The target is the leucine-responsive regulatory protein from Pseudomonadota, possibly a single domain of it: MMSIDEVDRKLLARLKIDGRASVTTLSGVLGLARGTVQSRLTRLIEARVIKRFTVELNAPEAHDLVCAVMMIEVRGNTANSVQKALQRMPEITSLHRTCGVWDLVVEIETTNLVEFDGILARIRELPGVSNSETCPLLRQIG
The starting binder is a nanobody, numbered, like the target, sequentially along the chain shown: EVQLVESGGGLVQAGGSLRLSCVASGIDFEKRLMAWYRQPPGNERDWVATIYLDRIEYADSVKGRFTVSRDNAKNTLYLQMNSLEPEDTATYYCWDFNKGIWGQGTLVTVSS

Modelled complex:
Amino acid sequence: MMSIDEVDRKLLARLKIDGRASVTTLSGVLGLARGTVQSRLTRLIEARVIKRFTVELNAPEAHDLVCAVMMIEVRGNTANSVQKALQRMPEITSLHRTCGVWDLVVEIETTNLVEFDGILARIRELPGVSNSETCPLLRQIG
Amino acid sequence: EVQLVESGGGLVQAGGSLRLSCVASGIDFEKRLMAWYRQPPGNERDWVATIYLDRIEYADSVKGRFTVSRDNAKNTLYLQMNSLEPEDTATYYCWDFNKGIWGQGTLVTVSS
């Protein structure tokens, strides 16, 4: 696995602010040679440290997504089968095993509340799911 | 344990009004995403409206005629239905998003 050094961290931090920053701009802002910036960017993309570039839209001018976190309790030895079923659902953007009362935590994104109801029902109907709690994610603060 | 109990259904003439109630127990109602759904006879369940904090969304078919409100002190969700039409005939259900729990439903019949 590629390690990330301080130069990489500064480069990534600037790209989080301005994902369209040119090599020239990054070189100037960070005080780095253009060749260094180019080499580091290529390496970070090829190693998939940078997974993709995307856009962030204002909620009033964009189709609002319904986002939620769902905690899931599973019975006995069914965690692997439930996990595999969840991995096949495109609306699930994140899946983690956890420790404590809950066994799995998922993040879910859909386009409206009706579709969201359908996904929750599908998850709750999976064999082995014994309990769940879903928390909608409201306005993003940070 | 979360329970939802709907009431207020009945027979009403077209153009009339009816107010449905959904009493919740076992939850802090203020923090829940709640919805009204309806199931017309012989048809699938249709979304009617959703309330979450100060945000309310309505299905196009009921906008301007139905109003959702809640009384957090009484743990009660309301659906005020005005200008009722025969097409509004259905069993109306209250729904709690966080646990995915439905009430038993209350029947509304709108006669022409």

Every structure and every outcome below is computed rather than measured, so experiments could disagree with them.

What happens when T50G and L53F in the second binding loop (CDR2) are joined by F97M in the third (CDR3), so that one side chain vanishes, one becomes aromatic and one becomes flexible?

This variant is predicted to bind far more tightly than the start, and all three edits carry forward into the incumbent, the best design so far. The start has no reliable modelled pose, so there are no old contacts to compare. In the new one, F53 packs against the target's P136 and L138, M97 packs on D117 while its backbone hydrogen-bonds to R124, and G50 just grazes L113. The three edits arrive together, so none can be credited alone.

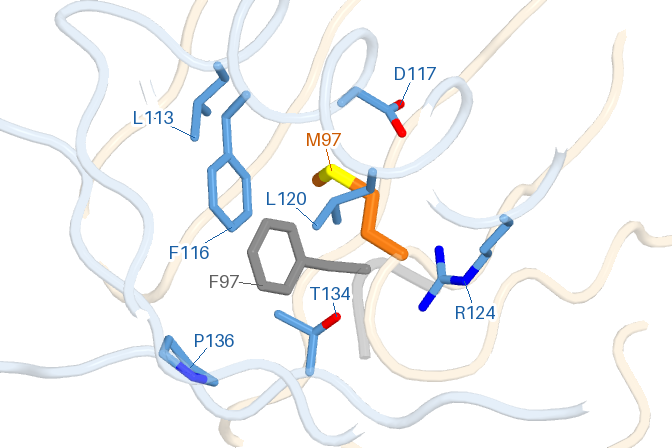
Close-up of F97M, with the old side chain in gray, the new one in orange and target residues including D117, L120 and R124 in blue. Dashes in these pictures mark polar contacts in a single prediction; some don't hold up in repeat predictions, and the text doesn't count them.

How does the incumbent respond to G50S+G100R, which puts a small polar side chain in CDR2 and a long, positively charged one in CDR3?

It is predicted to bind more weakly, so the incumbent stays. S50 packs on the target's L113 more firmly than G50 does, and R100 forms a salt bridge with D117. But R100 also sits close to R124, and repulsion between the two positive charges may offset that gain. M97 loses its backbone bond to R124, while Y37 and W47 lose their packing on D117 and L113.

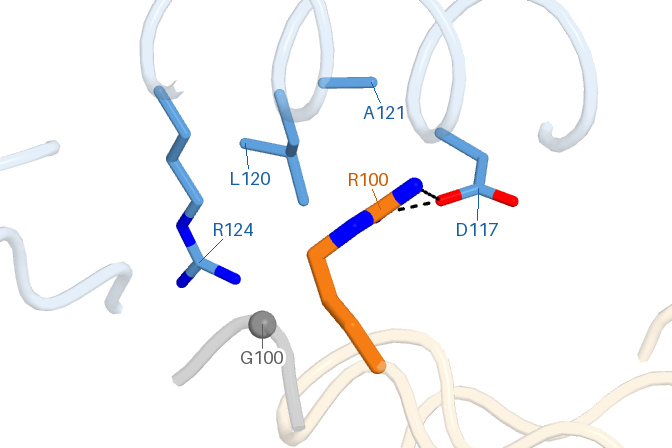
Close-up of G100R beside target residues D117, L120, A121 and R124.

And L33I+G50L+R55K, a set that reshapes one nonpolar side chain in CDR1, adds another in CDR2 and swaps one positive charge for another?

Weaker binding is predicted, and the incumbent is unchanged. I33 still packs on the target's F116 and P136, as L33 does, and L50 gains packing on L113. The clearest loss is at position 55: the R55 side chain hydrogen-bonds to the backbone of D64 and T111, whereas K55 holds nothing steadily. Positive charge alone is probably not enough there. R32 gains a salt bridge with E133, but packing by Y37, W47 and E57 is lost.

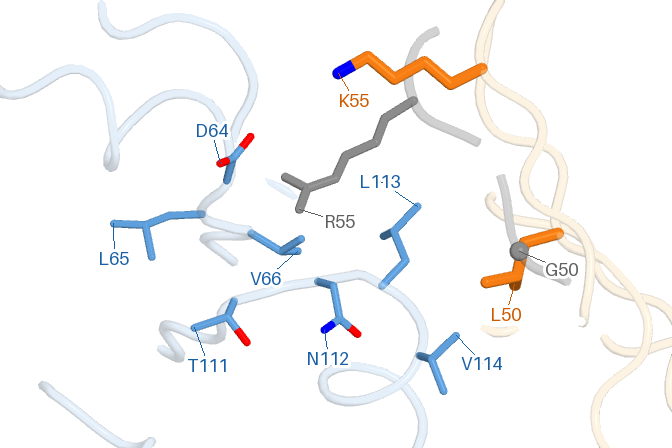
Close-up of R55K and G50L with target residues D64, T111, N112 and L113 among those drawn.

What if L33I returns with different partners, as L33I+I51L+R55N, the last edit replacing a charged CDR2 side chain with a shorter, neutral one?

This variant, too, is predicted to bind more weakly than the incumbent, which remains in place. I33 keeps the packing of L33, and L51 brushes the target's L113 just as I51 does. N55, however, makes none of R55's bonds to the D64 and T111 backbone, perhaps because its side chain is shorter. A new R32 salt bridge with E133 and new W95 packing on D117 do not rescue the prediction.

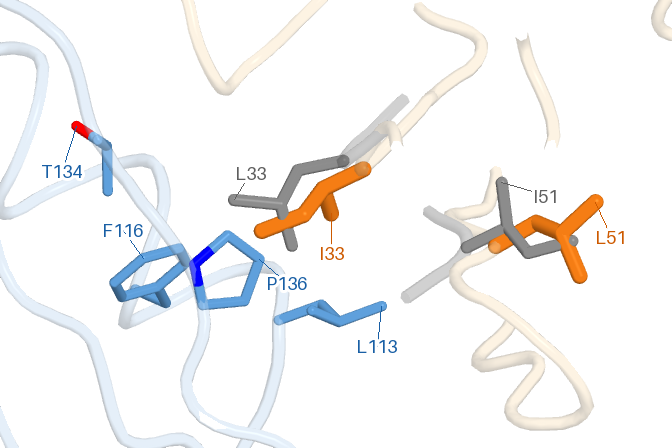
Close-up of L33I and I51L with target residues L113, F116, T134 and P136.

Suppose position 33 in CDR1 becomes aromatic while position 55 in CDR2 loses its side chain altogether: L33F+R55G?

The prediction is far weaker binding, and neither edit is kept. The model no longer settles on a dependable pose, so the new contacts cannot be read. In the incumbent, L33 packs on the target's F116 and P136, and R55 bonds to the backbone of D64 and T111. Glycine has no side chain with which to replace those bonds, a likely part of the loss, though F33 may contribute.

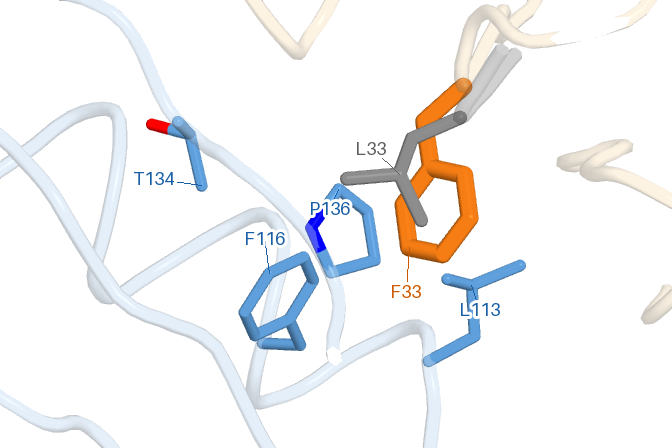
Close-up of L33F with target residues L113, F116, T134 and P136.

What does E57V+W95Y do, trading a negative charge in CDR2 for a nonpolar side chain and one aromatic residue in CDR3 for another?

It is predicted to bind more weakly, leaving the incumbent as it was. E57 packs on the target's N112 and L113 and hydrogen-bonds to the L113 backbone; V57 keeps only the L113 packing, presumably because a nonpolar side chain cannot make that bond. Y95 bonds to R124 instead of D117, W47 loses L113, and R55 trades its bond to the T111 backbone for one to H63.

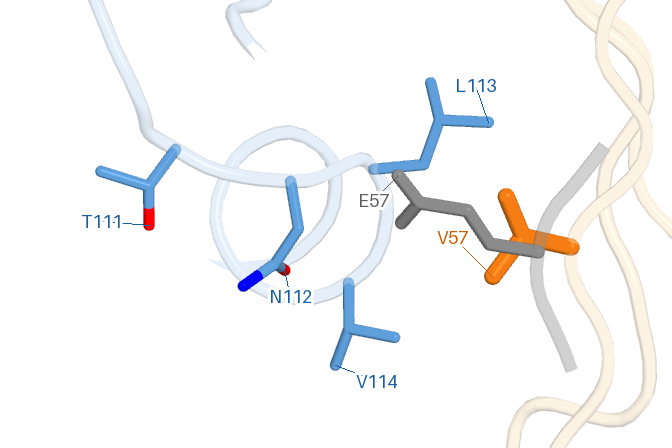
Close-up of E57V with target residues T111, N112, L113 and V114.

Where does K31E+G100Y lead, with a charge reversed in CDR1 and a large aromatic side chain added in CDR3?

To a weaker predicted interaction, so the incumbent holds. E31 grazes the target's P136 exactly as K31 does. Y100 packs on A121 and R124, where G100 only touches R124 in passing. The contacts do not explain the result: the variant appears to gain surface, yet ranks lower.

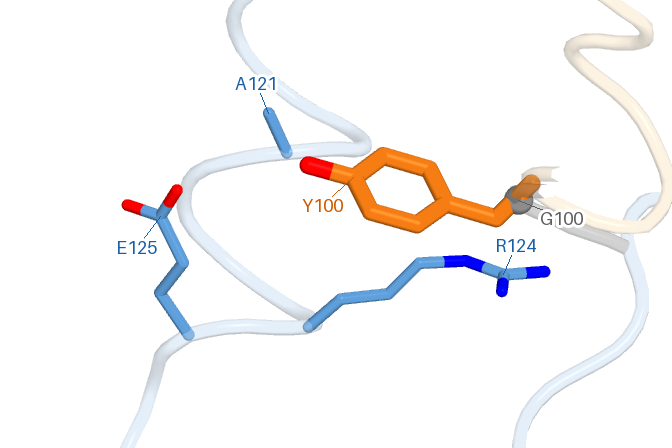
Close-up of G100Y with target residues A121, R124 and E125.

Next, E57Q+G100D: what follows from neutralizing the negative charge in CDR2 and adding one in CDR3?

The variant is predicted to bind far more weakly and is dropped. Its pose is unreliable, so there is nothing firm to set against E57's packing on the target's N112 and L113 or its bond to the L113 backbone. Glutamine is close to glutamate in size but lacks its charge, which may matter here. The added charge at position 100 is an equally open explanation.

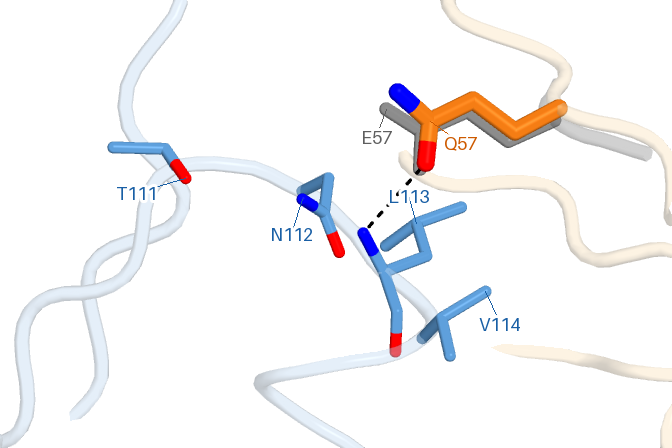
Close-up of E57Q with target residues T111, N112, L113 and V114.

How does Y52F+R55F+N98Y fare, placing two phenylalanines in CDR2 and a tyrosine in CDR3?

Far weaker binding is predicted, and the incumbent stays. Again the pose cannot be trusted. In the incumbent, Y52 packs on the target's V66, L113 and P136 and bonds to the backbone of C67 and L137; R55 bonds to the D64 and T111 backbone; N98 bonds to R124 and T134. Phenylalanine's side chain cannot hydrogen-bond as tyrosine's or arginine's does, which probably costs something at both CDR2 positions.

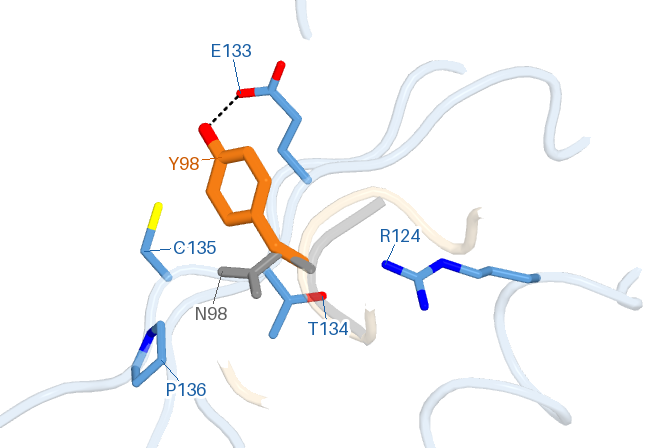
Close-up of N98Y with target residues R124, E133, T134, C135 and P136.

What about F53I+E57N+K99Y, which alters two CDR2 side chains and exchanges a positive charge in CDR3 for an aromatic ring?

This is predicted to bind far more weakly, and no edit carries forward. I53 keeps the target's L138 but loses P136. N57 keeps packing on L113 but loses N112 and the bond to the L113 backbone, perhaps because asparagine is shorter than glutamate. Y99 still packs on and hydrogen-bonds to E133, without K99's salt bridge. R55 shifts its backbone bonds from T111 towards H63 and L65.

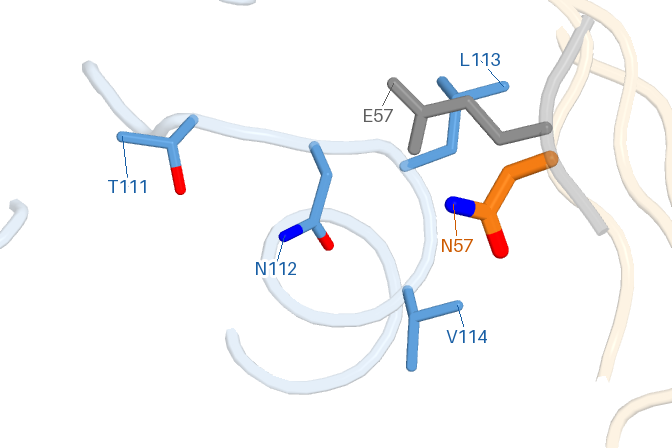
Close-up of E57N with target residues T111, N112, L113 and V114.

What is the effect of R32G+Y52V+K99G, which trims one side chain in each of the three binding loops?

The variant is predicted to bind more tightly, and all three edits join the incumbent. V52 gives up Y52's bonds to the C67 and L137 backbone but packs on the target's L113, F116 and P136, a nonpolar setting that plausibly suits valine. G99 loses K99's salt bridge with E133, and position 32 has no steady contact before or after. R55 gains a bond to the L65 backbone and packing on L113, while L33 reaches T134. The credit remains shared.

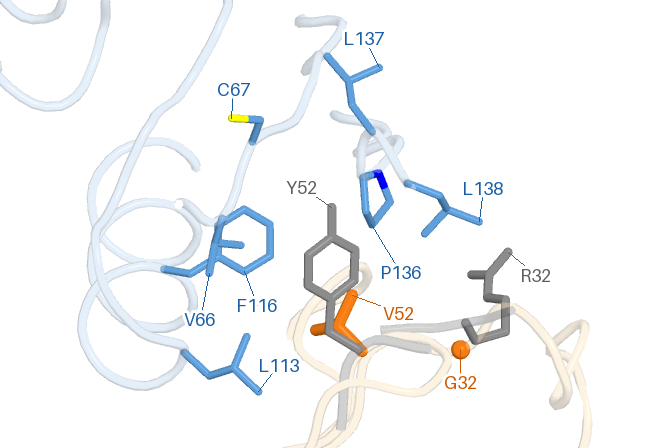
Close-up of Y52V and R32G with target residues V66, L113, F116, P136 and L138 among those drawn.

From this new incumbent, what does F53L+R55W+G99S bring, with leucine and tryptophan in CDR2 and a small polar side chain in CDR3?

Weaker binding, by prediction, so the incumbent stands. L53 packs on the target's L138 as F53 does, and S99 only skims R124, like G99. W55 spreads over H63, D64, L65, V66 and L113, but R55's bonds to the backbone of D64, L65 and T111 disappear. Broad packing probably does not make up for them.

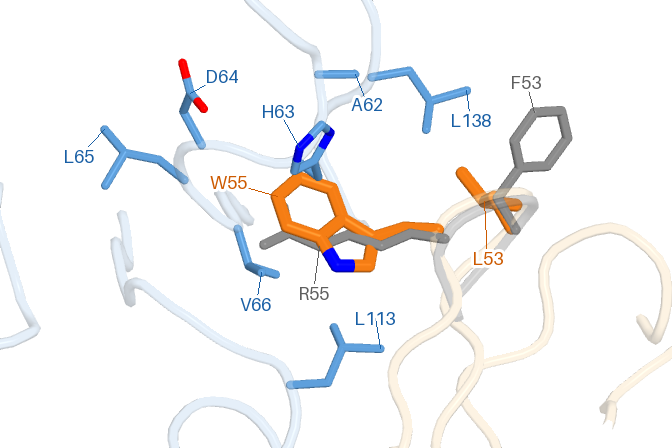
Close-up of R55W and F53L with target residues H63, D64, L65, V66, L113 and L138 among those drawn.

And A35K+N98W, which introduces a positive charge in CDR1 and a bulky aromatic side chain in CDR3?

It is predicted to bind far more weakly, and both edits are discarded. No dependable pose emerges. In the incumbent, A35 lightly touches the target's D117, while the N98 side chain bonds to E133 and the T134 backbone and its own backbone bonds to R124. Tryptophan is much larger and less polar than asparagine, so it is probably a poor replacement, though K35 may also do harm.

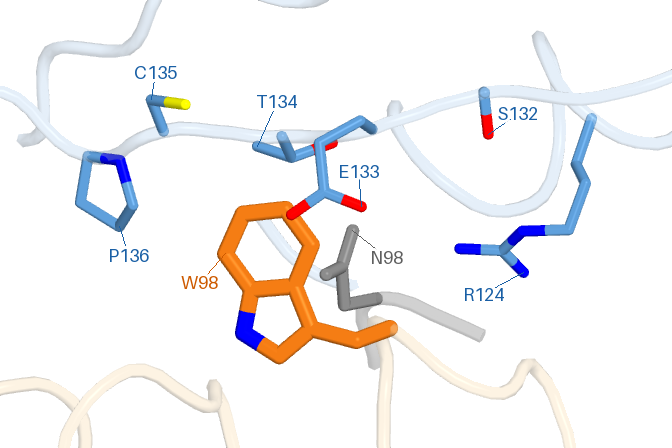
Close-up of N98W, laid onto the earlier design's pose, with target residues R124, E133, T134 and P136 among those drawn.

What changes with L33H+I56Q+G99K, which makes two nonpolar positions polar and restores lysine in CDR3?

Predicted binding drops sharply, and the incumbent is kept. H33 packs on the target's L113, F116 and D117 and bonds to D117, but loses L33's packing on T134 and P136. A polar ring may suit that nonpolar contact less well. Q56 holds nothing steadily, while K99 regains its salt bridge with E133. Elsewhere Y37 loses its bond to D117, and V52 loses F116.

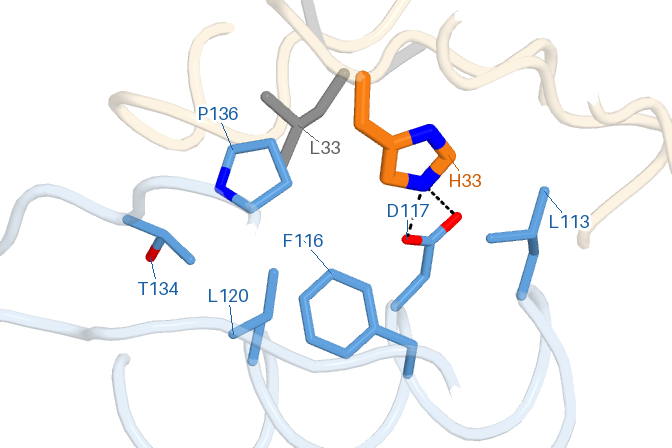
Close-up of L33H with target residues L113, F116, D117, T134 and P136 among those drawn.

What if F53L is tried again, this time as F53L+N98E, with a negative charge entering CDR3?

This variant is predicted to bind more tightly, and both edits are carried forward. L53 packs on the target's P136 as well as L138. E98 keeps the side-chain bond to the T134 backbone and packs on T134, but loses N98's contacts with R124 and E133. K31 now forms a salt bridge with E133, bonds to the T134 backbone and packs on P136. Perhaps E98, sharing E133's negative charge, leaves that residue free for K31.

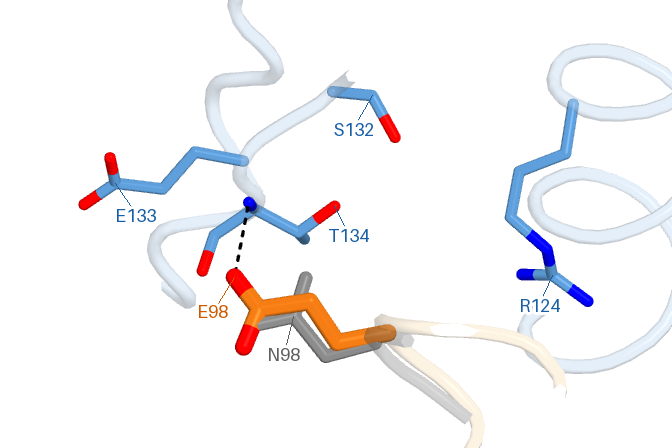
Close-up of N98E with target residues R124, S132, E133 and T134.

How does the updated incumbent take G50V+R55I+G99E, two branched nonpolar side chains in CDR2 and a negative charge in CDR3?

Far weaker binding is predicted, and none of the edits is retained. The pose is not dependable. What is at stake is G50's light touch on the target's L113, G99's on R124, and R55's bonds to the backbone of D64, L65 and T111. Isoleucine's side chain cannot form hydrogen bonds, a probable cost, but the other two edits may share the blame.

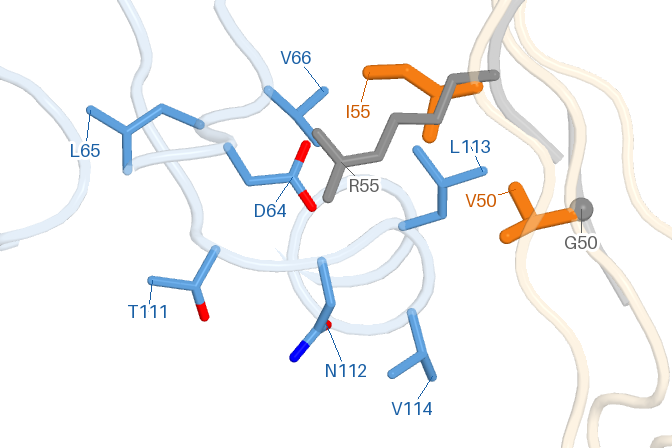
Close-up of R55I and G50V, laid onto the earlier design's pose, with target residues D64, L65, T111 and L113 among those drawn.

And V52W+L53W+G99A, which sets two large aromatic side chains next to each other in CDR2 and adds a methyl group in CDR3?

The variant is predicted to bind far more weakly, so the incumbent survives. W52 reaches more of the target, packing on V66, A68, L113, F116 and P136. W53 keeps L138 but loses P136, and A99 brushes R124 as G99 does. K31 loses its salt bridge with E133 and its contacts with T134 and P136. The bulk of the tryptophans may disturb this neighbouring arrangement.

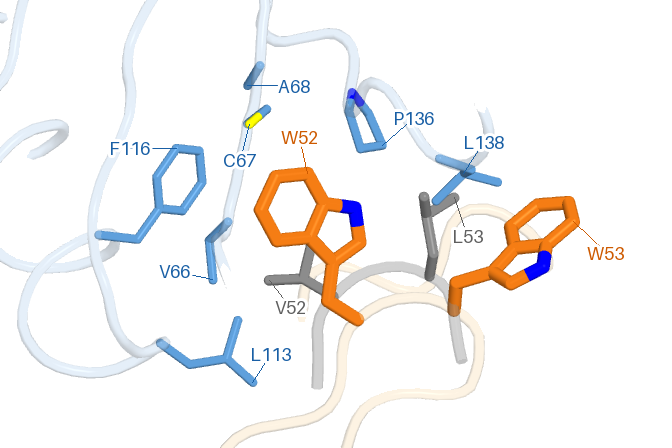
Close-up of V52W and L53W with target residues V66, L113, F116, P136 and L138 among those drawn.

Which design, then, comes out best overall? It is the one that gains F53L+N98E, predicted to bind far more tightly than the start: EVQLVESGGGLVQAGGSLRLSCVASGIDFEKGLMAWYRQPPGNERDWVAGIVLDRIEYADSVKGRFTVSRDNAKNTLYLQMNSLEPEDTATYYCWDMEGGIWGQGTLVTVSS

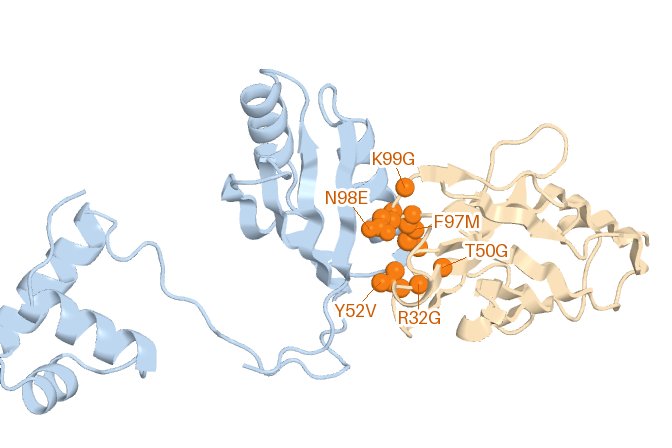
The whole final complex, with the target in pale blue, the binder in pale orange and the side chains that differ from the start as orange spheres.

What does this target want from a binder? The predictions favor compact nonpolar side chains against L113, F116, P136 and L138: L33, V52 and L53 fill that role. Phenylalanine at 53 also serves in an earlier incumbent, while isoleucine and tryptophan there appear only in weaker variants. Around this patch, R55 reaches the backbone of D64, L65 and T111, and E57 that of L113. Every replacement tried at either position accompanies a loss, even W55 with its wide packing. At the other edge, K31 pairs with E133 and E98 holds T134, where polar side chains look better suited than the bulky aromatics tried at 98. W95 and Y37 bond to D117, and M97 packs on it. Glycine at 50, 99 and 100 is the safest choice on this evidence, and a positive charge at 100 risks meeting R124. All of this keeps one doubt: every variant combines edits, so no single edit is proven to help or harm.